Antibody recognition of a bacterial acyl-CoA thioester hydrolase

The target was a bacterial acyl-CoA thioester hydrolase, with this sequence: MSVHRVRGVVAFHETDASGLYHYTNALKWAENAEHVLYRSVGLPVAGFPRRTVRASFERPLADGAEYVVELRVEALGNTSITYGWRILEAEHVAVSGAHTVVHLDDSGKPCRVPDVLRAVLRDLMDDPA

The starting antibody Fv, numbered sequentially along each chain (H: for heavy, L: for light, with target residues unprefixed), was: VH: QVQLQESGPGLVAPSQSLSITCTVSGFSLTRYDVNWVRQPPGKGLEWLGMIRSDGSTAYNSALKSRLSISKDNSKSQVFLKMNSLHTDDTARYYCARGTFASLNYWGQGTTLTVSS VL: DIVLTQSPASLSASVGETVTITCRASGNIGFNLAWYQQKQGKSPQLLVYSADRLADGVPSRFSGSGSGTQYSLKINSLQPEDFGSYYCQHLYSYPYTFGGGTKLEIK

Backbone model:
């Protein structure tokens, strides 16, 4: 199974008064990694709202910390995608999680995940068909 | 089909070096990580280390001074090398493809016996 | 290093029973835990990943649960083919250690 990796650095504005990242930024970093996939096939990032989110916050990250988001596809449905992800600082998991998105058409109704995206997503699944 | 197959010398004397080859098919080593795991006779599983798709490695700290993992992407081969063998290194050696979540494809394993 | 302690070390049960195997981590590993089945003479096979996600093709009578430091593998309605050894593994930090294993024997 292929893993999609996106590197980043904690920005000062992503921290709170403790000097550590506010935990909600982990969800944004995972979403940004997902958006890289959509842009790679020329799709807009809009139209994929979150349906569910799960996260476990294992370690804090300070301003300037270098991290890697690792993203994979746990499930690919007709209109939905479930991503599993983690955020690493060096060799340690700082955050682990998963989220499910639904693809919507312009009128806000669920519709089929585009075939051009399905090809990329299958490469990120454990057992592509 | 995703497949991994280990091959090695079978029997080695103590203090010598081991080289085991994991030959993979059905996937590219430029896209997937490969792990090494061993199992002594009648005992549990021990993680030895891994090589990532980008060629970076990580090792079990207890064995790090004796282990080296490398690969040849064009030949679809991953290599486990271990120096200064002891009889305690007698085990079945597996290569496994995995993600950050699990090891979901395993080879059949190859047995190494370290005996004088 | 994170140590995984499995219990029980061995277990005997009858077909149709429900069994639970536990794995305790020496430190918080979140969801970063997998369960494997190994039948005698065979390679390990993945059952559960990310603590509670069932791998493709695994019967629904298997389930995983837990987070933090406490994890369980549950097998409902035990079948004759379920005998063998079971291992947990964490993928939180290197080394990615395994538990000591649980041998399940079917009466």
């Amino acid at each position: 199974m292929s893993v999609h990796r996106v590197r980043g650095v904690v920005a000062f504005h992503e921290t709170d008064a403790s000097g550590l990242y506010h935990y909600t930024n982990a969800l944004k970093w995972a979403e940004n990694a997902e958006h890289v996939l959509y842009r790679s096939v020329g799709l807009p990032v809009a139209g994929f709202p979150r349906r569910t989110v799960r996260a476990s916050f294992e370690r804090p990250l300070a301003d300037g910390a270098e991290y890697v988001v690792e993203l994979r596809v746990e499930a690919l449905g007709n209109t939905s995608i479930t991503y599993g992800w983690r955020i690493l600082e060096a060799e340690h998991v700082a955050v682990s999680g998963a989220h499910t998105v639904v693809h919507l058409d312009d009128s806000g109704k669920p519709c089929r995940v585009p075939d051009v995206l399905r090809a990329v997503l299958r490469d990120l699944m454990d057992d592509p068909a | 089909q995703v497949q991994l197959q280990e091959s090695g010398p079978g029997l080695v004397a103590p203090s010598q070096s081991l080289s085991i080859t994991c030959t993979v098919s059905g996937f590219s080593l430029t896209r997937y990580d490969v792990n090494w795991v061993r199992q002594p006779p009648g005992k549990g599983l021990e993680w030895l280390g891994m090589i990532r798709s980008d060629g970076s490695t990580a090792y079990n700290s207890a064995l790090k001074s004796r282990l080296s993992i490398s690969k040849d992407n064009s030949k679809s081969q991953v290599f486990l090398k271990m120096n200064s063998l002891h009889t305690d290194d007698t085990a079945r050696y597996y290569c496994a493809r995995g993600t950050f979540a699990s090891l979901n494809y395993w080879g059949q394993g190859t047995t190494l016996t370290v005996s004088s | 290093d994170i140590v995984l302690t499995q219990s029980p070390a061995s277990l005997s049960a009858s077909v149709g029973e429900t069994v639970t195997i536990t794995c305790r981590a020496s430190g918080n590993i979140g969801f970063n835990l997998a369960w494997y089945q190994q039948k005698q003479g065979k390679s390990p096979q993945l059952l559960v990943y990310s603590a509670d996600r069932l791998a493709d093709g695994v019967p629904s009578r298997f389930s995983g649960s837990g987070s933090g430091t406490q994890y369980s593998l549950k097998i409902n309605s035990l079948q004759p083919e379920d005998f063998g050894s079971y291992y947990c593994q964490h993928l939180y930090s290197y080394p990615y250690t395994f538990g000591g294993g649980t041998k399940l024997e079917i009466k």

Every structure and outcome described here was computed, and none was measured.

The first round made the changes H:Y32→L and H:D33→R in CDR-H1, and predicted binding was far weaker. In the parent, the best design so far, H:Y32 lay against the target's N-terminal M1 and S2, and H:D33 formed a salt bridge with R5. The variant had no reliable pose. An arginine facing R5 may have been repelled, although the loss of the aromatic ring could also have mattered.

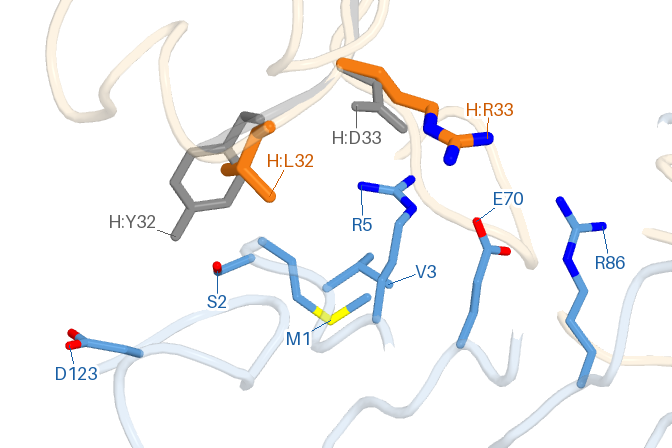
H:Y32→L and H:D33→R laid onto the parent's pose near target M1, S2 and R5, with old side chains gray, new ones orange and target residues blue. Each close-up shows one of several predicted models, with close polar atoms joined by dashes; the text counts only contacts that most of the models share.

With H:R31→I and L:N28→D, the second round gave a design predicted to bind worse. H:R31 had formed a salt bridge with D123 on a target helix, while L:N28 in CDR-L1 only grazed E58. Isoleucine cannot pair with a charge, and aspartate may have been unwelcome near a glutamate, but the variant's pose was too uncertain to test either idea.

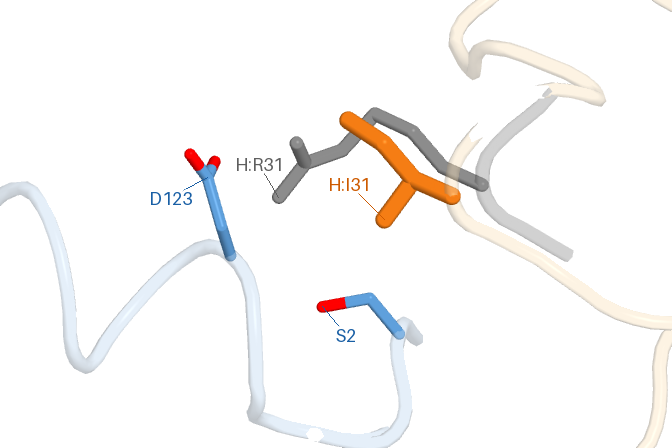
H:R31→I near target S2 and D123.

Round three combined H:Y32→F with L:Y92→S and was predicted to bind better. The phenylalanine kept the packing on S2, though not on M1. In CDR-L3, the tyrosine had rested on E58 and V93, which the serine hardly reached. L:N32 gained a hydrogen bond to E58, perhaps because the smaller side chain left room, and the bridge from H:D33 to R5 disappeared. Neither change could be credited alone, and both passed into the new parent.

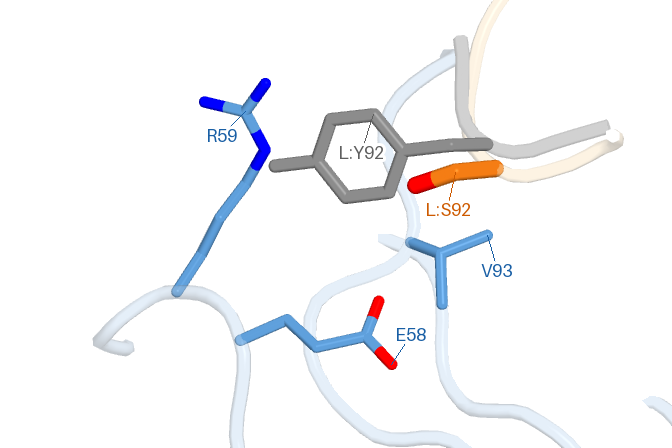
L:Y92→S beside target E58, R59 and V93.

Predicted binding was much weaker in round four, after H:T99→P and L:G30→A. H:T99 in CDR-H3 had packed against D126, and L:G30 lay at the fringe of S56 and E58. No dependable pose emerged. Adding a proline and removing a glycine both restrict the backbone, so either loop may have lost the shape it needed.

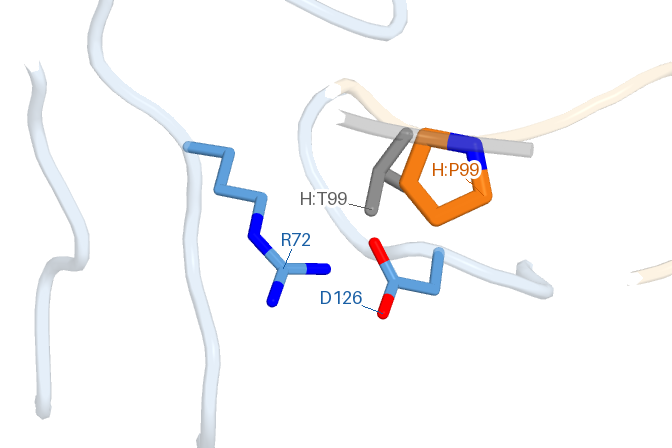
H:T99→P near target R72 and D126.

Round five, L:D52→G with L:Y94→M, left predicted binding about the same, and the parent was kept. Glycine gave up the salt bridge from CDR-L2 to R54, and methionine only brushed E91, where the tyrosine had packed. L:S93 gained a hydrogen bond to the backbone of V93. The lost contacts were apparently either dispensable or compensated.

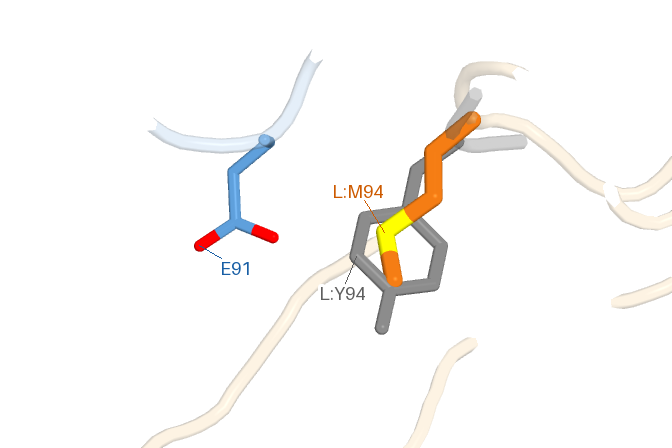
L:Y94→M beside target E91.

The framework change L:Y49→D, in round six, was predicted to bind better. The tyrosine had lain against E74, whereas the aspartate formed a salt bridge with R72 on the same target strand. Pairing with that positive charge plausibly outweighed the lost packing. Elsewhere, H:R52 gained a salt bridge with E91, H:F32 met D126 and L:N28 settled against E58, while L:F31 left S96 and G97. This design became the parent.

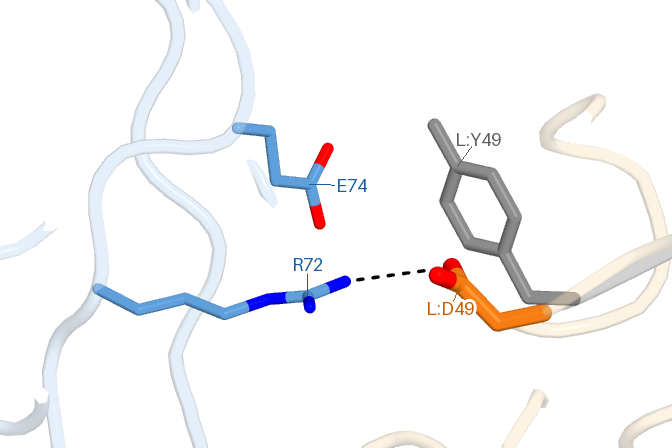
L:Y49→D beside target R72 and E74.

In round seven, L:I29→R made predicted binding far weaker. The isoleucine had scarcely touched E58, and the variant could not be placed with confidence, so the contacts offered no explanation. This residue commonly points inward and supports CDR-L1, a role for which a long, charged side chain is poorly suited.

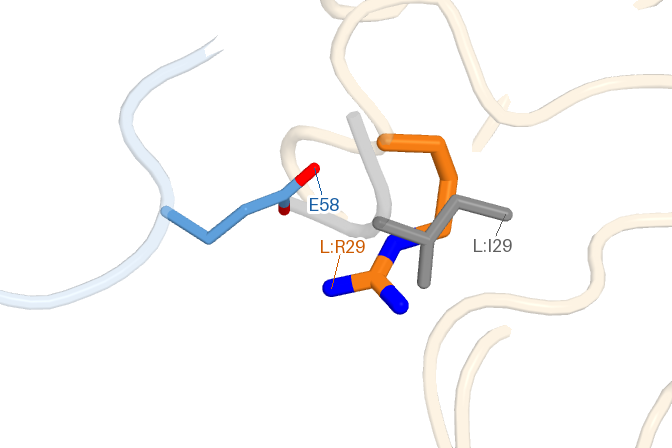
L:I29→R near target E58.

Round eight brought H:F32→A and H:F100→N, and the design was predicted to bind much worse. H:F100 in CDR-H3 had spread across V3 and the strand residues E70, R72, W85 and R86. Asparagine made hydrogen bonds to R72 and the backbone of E70, but no longer packed on V3 or W85. Alanine at H:32 lost S2 and D126 and merely grazed M1. The new polar contacts seemed a poor exchange for the aromatic rings, whose separate contributions remained unknown.

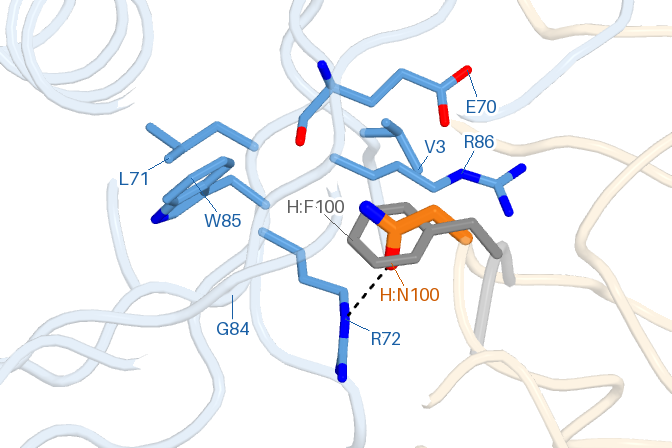
H:F100→N among target V3, E70, R72, W85 and R86.

For L:G30→F and L:D52→Y, in round nine, predicted binding was far weaker. The glycine had sat at the edge of S56, E58 and S96, and the aspartate had paired with R54. The variant's pose was unresolved. Since that salt bridge had been removed in round five without a net cost, added bulk or the loss of the glycine was the likelier cause.

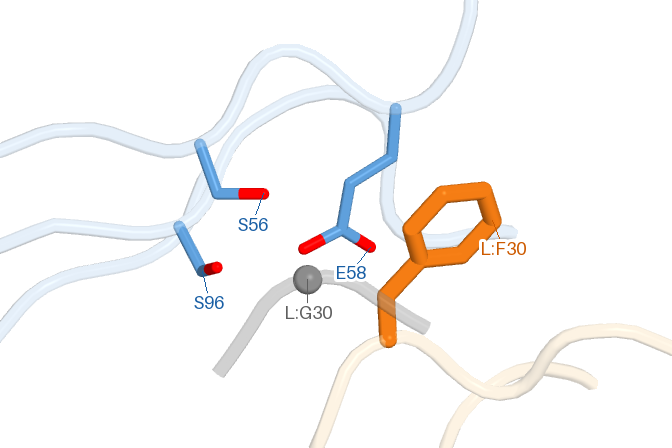
L:G30→F near target S56, E58 and S96.

Round ten paired H:F100→I with L:D52→R and was predicted to bind far worse. No convincing pose was found. Isoleucine is hydrophobic but lacks the flat face that phenylalanine had laid on the patch around R72, W85 and R86, and arginine at L:52 would confront R54 with a like charge. Either could account for the result.

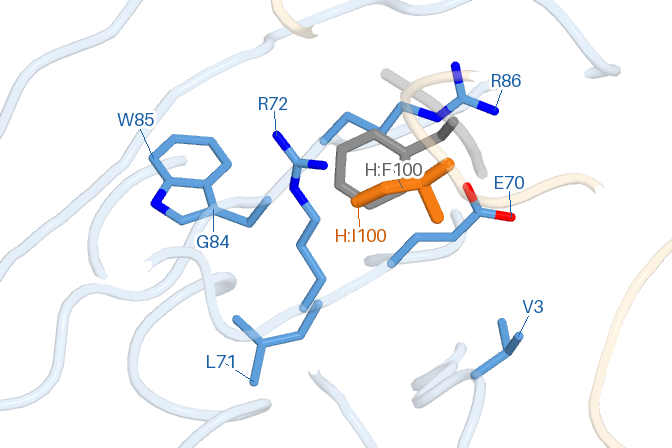
H:F100→I among target V3, E70, R72, W85 and R86.

Predicted binding was much weaker with L:R53→F, the only change in round eleven. This CDR-L2 arginine had packed on E74 and donated a hydrogen bond to its backbone, despite lying near the positive R72. Phenylalanine retained just the packing, and the links from H:R52 to E91 and from H:Y105 to D127 were also lost. The arginine's charge and hydrogen bonding appeared to be worth more than any repulsion from R72.

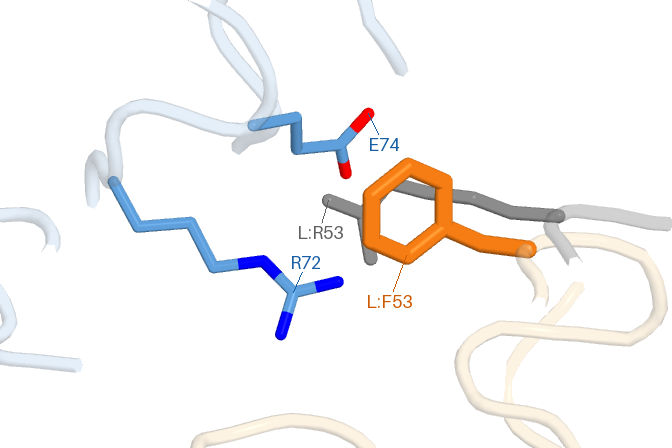
L:R53→F beside target R72 and E74.

The twelfth round, L:R53→Y with L:Y94→N, yielded a design predicted to bind worse. The tyrosine packed on E74 and made a hydrogen bond to it, and the asparagine did the same with E91, where L:Y94 had only packed. Meanwhile, CDR-H1 lost contacts with M1, S2 and D126 as other heavy-chain residues engaged R5 and R7. The milder penalty than with phenylalanine was consistent with some value in a polar group at L:53, though the second change clouded the comparison.

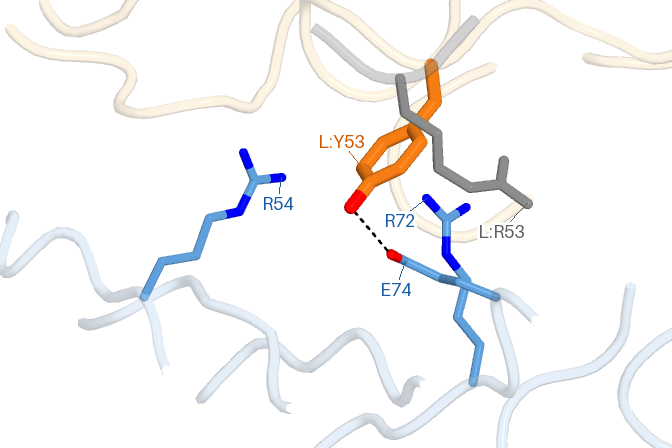
L:R53→Y near target R54, R72 and E74.

Round thirteen made H:A101→G and H:Y105→H in CDR-H3, and predicted binding was stronger. Glycine, like alanine, had little contact with R72, and histidine preserved the tyrosine's packing and hydrogen bond with D127. The contact gained was between H:F100 and G84. A more flexible neighbor may have let that ring settle, or histidine may have suited the acidic D127, but the effects were not separated. Both changes were carried forward.

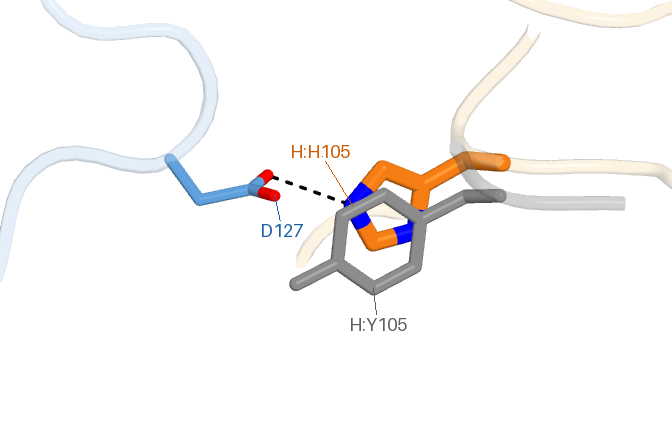
H:Y105→H beside target D127.

With L:N28→K and L:F31→Q, round fourteen was predicted to bind far worse. L:F31 had covered the strand running through R54, A55 and S56, whereas glutamine only skimmed S56, E58 and S96. The lysine lost the asparagine's packing on E58 and found no stable partner, despite the opposite charge. The links from L:N32 to E58 and from L:D52 to R54 went too, suggesting that the changes together loosened the light chain's hold.

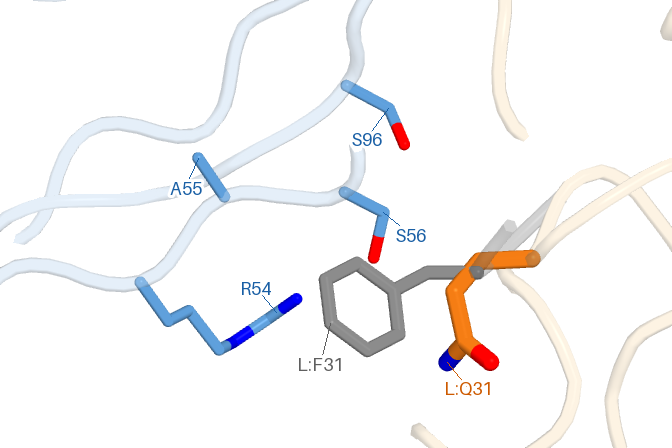
L:F31→Q near target R54, A55, S56 and S96.

Predicted binding was essentially unchanged in round fifteen by H:N104→K and L:N28→D. Where the CDR-H3 asparagine had barely reached D126 and D127, lysine packed on both and formed a salt bridge with D127. The aspartate at L:28 still lay against E58. Exposed salt bridges often add little, or the like charges at E58 may have offset a gain. The parent was retained.

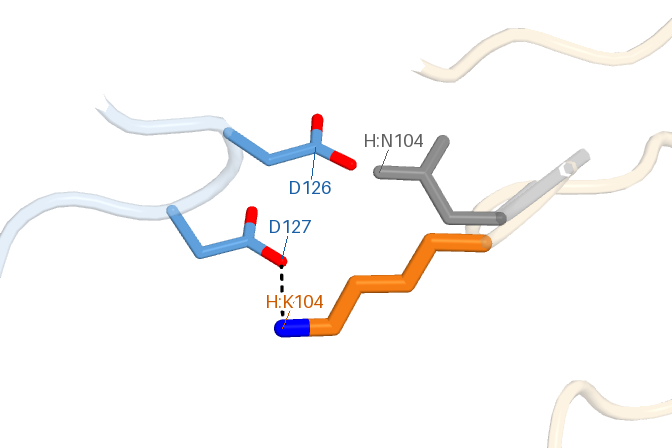
H:N104→K beside target D126 and D127.

Round sixteen tested H:T99→I, which was predicted to bind worse. Threonine had packed on V3 and made a hydrogen bond to D126, while isoleucine packed on S2, R72 and D126 without that bond. New polar contacts from H:R97 to D126 and from H:N104 to D127 did not make up the difference. A small hydroxyl-bearing side chain seemed to fit this polar setting better.

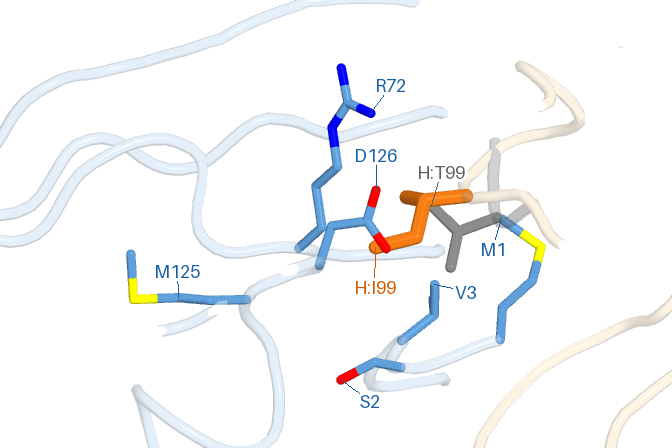
H:T99→I among target S2, V3, R72 and D126.

The best design came from round thirteen and carried H:Y32→F, H:A101→G, H:Y105→H, L:Y49→D and L:Y92→S. It had a confidently modelled interface and was predicted to bind far better than the starting antibody. Its sequence was: VH: QVQLQESGPGLVAPSQSLSITCTVSGFSLTRFDVNWVRQPPGKGLEWLGMIRSDGSTAYNSALKSRLSISKDNSKSQVFLKMNSLHTDDTARYYCARGTFGSLNHWGQGTTLTVSS VL: DIVLTQSPASLSASVGETVTITCRASGNIGFNLAWYQQKQGKSPQLLVDSADRLADGVPSRFSGSGSGTQYSLKINSLQPEDFGSYYCQHLSSYPYTFGGGTKLEIK

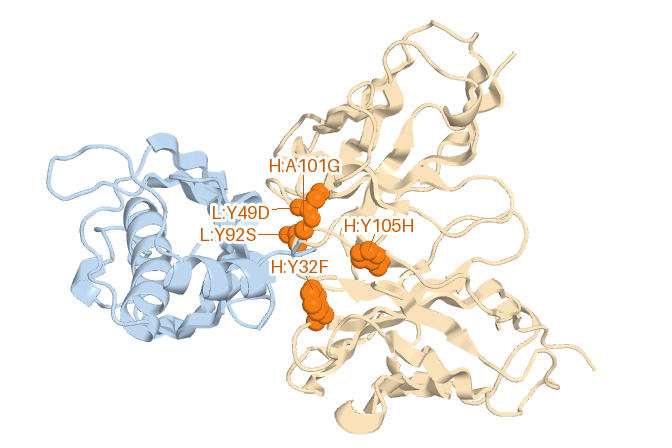
The whole final complex, with the target pale blue, the binder pale orange and side chains that differ from the start shown as orange spheres.

Overall, the predictions favored aromatic rings laid on the target's strands, with polar and charged partners around them. H:F100 covered the patch formed by V3, E70, L71, R72 and G84 to R86, L:F31 covered R54 to S56, and H:F32 met S2. Designs that gave up these rings fared much worse, though always with a second change present. The clearest preferences, each tested alone, were for aspartate at L:49 facing R72, arginine at L:53 beside E74 and D126, and threonine at H:99 between V3 and D126.

Serine at L:92 near V93, glycine at H:101 and histidine at H:105 facing D127 were favored as members of paired changes. The predictions argued against arginine at L:29 and against hydrophobic replacements at L:53 or H:99. Less directly, they discouraged replacing glycine at L:30 or putting positive charges opposite R5 and R54. Extra hydrogen bonds and salt bridges did not reliably strengthen predicted binding, and were no substitute for well-seated aromatic side chains.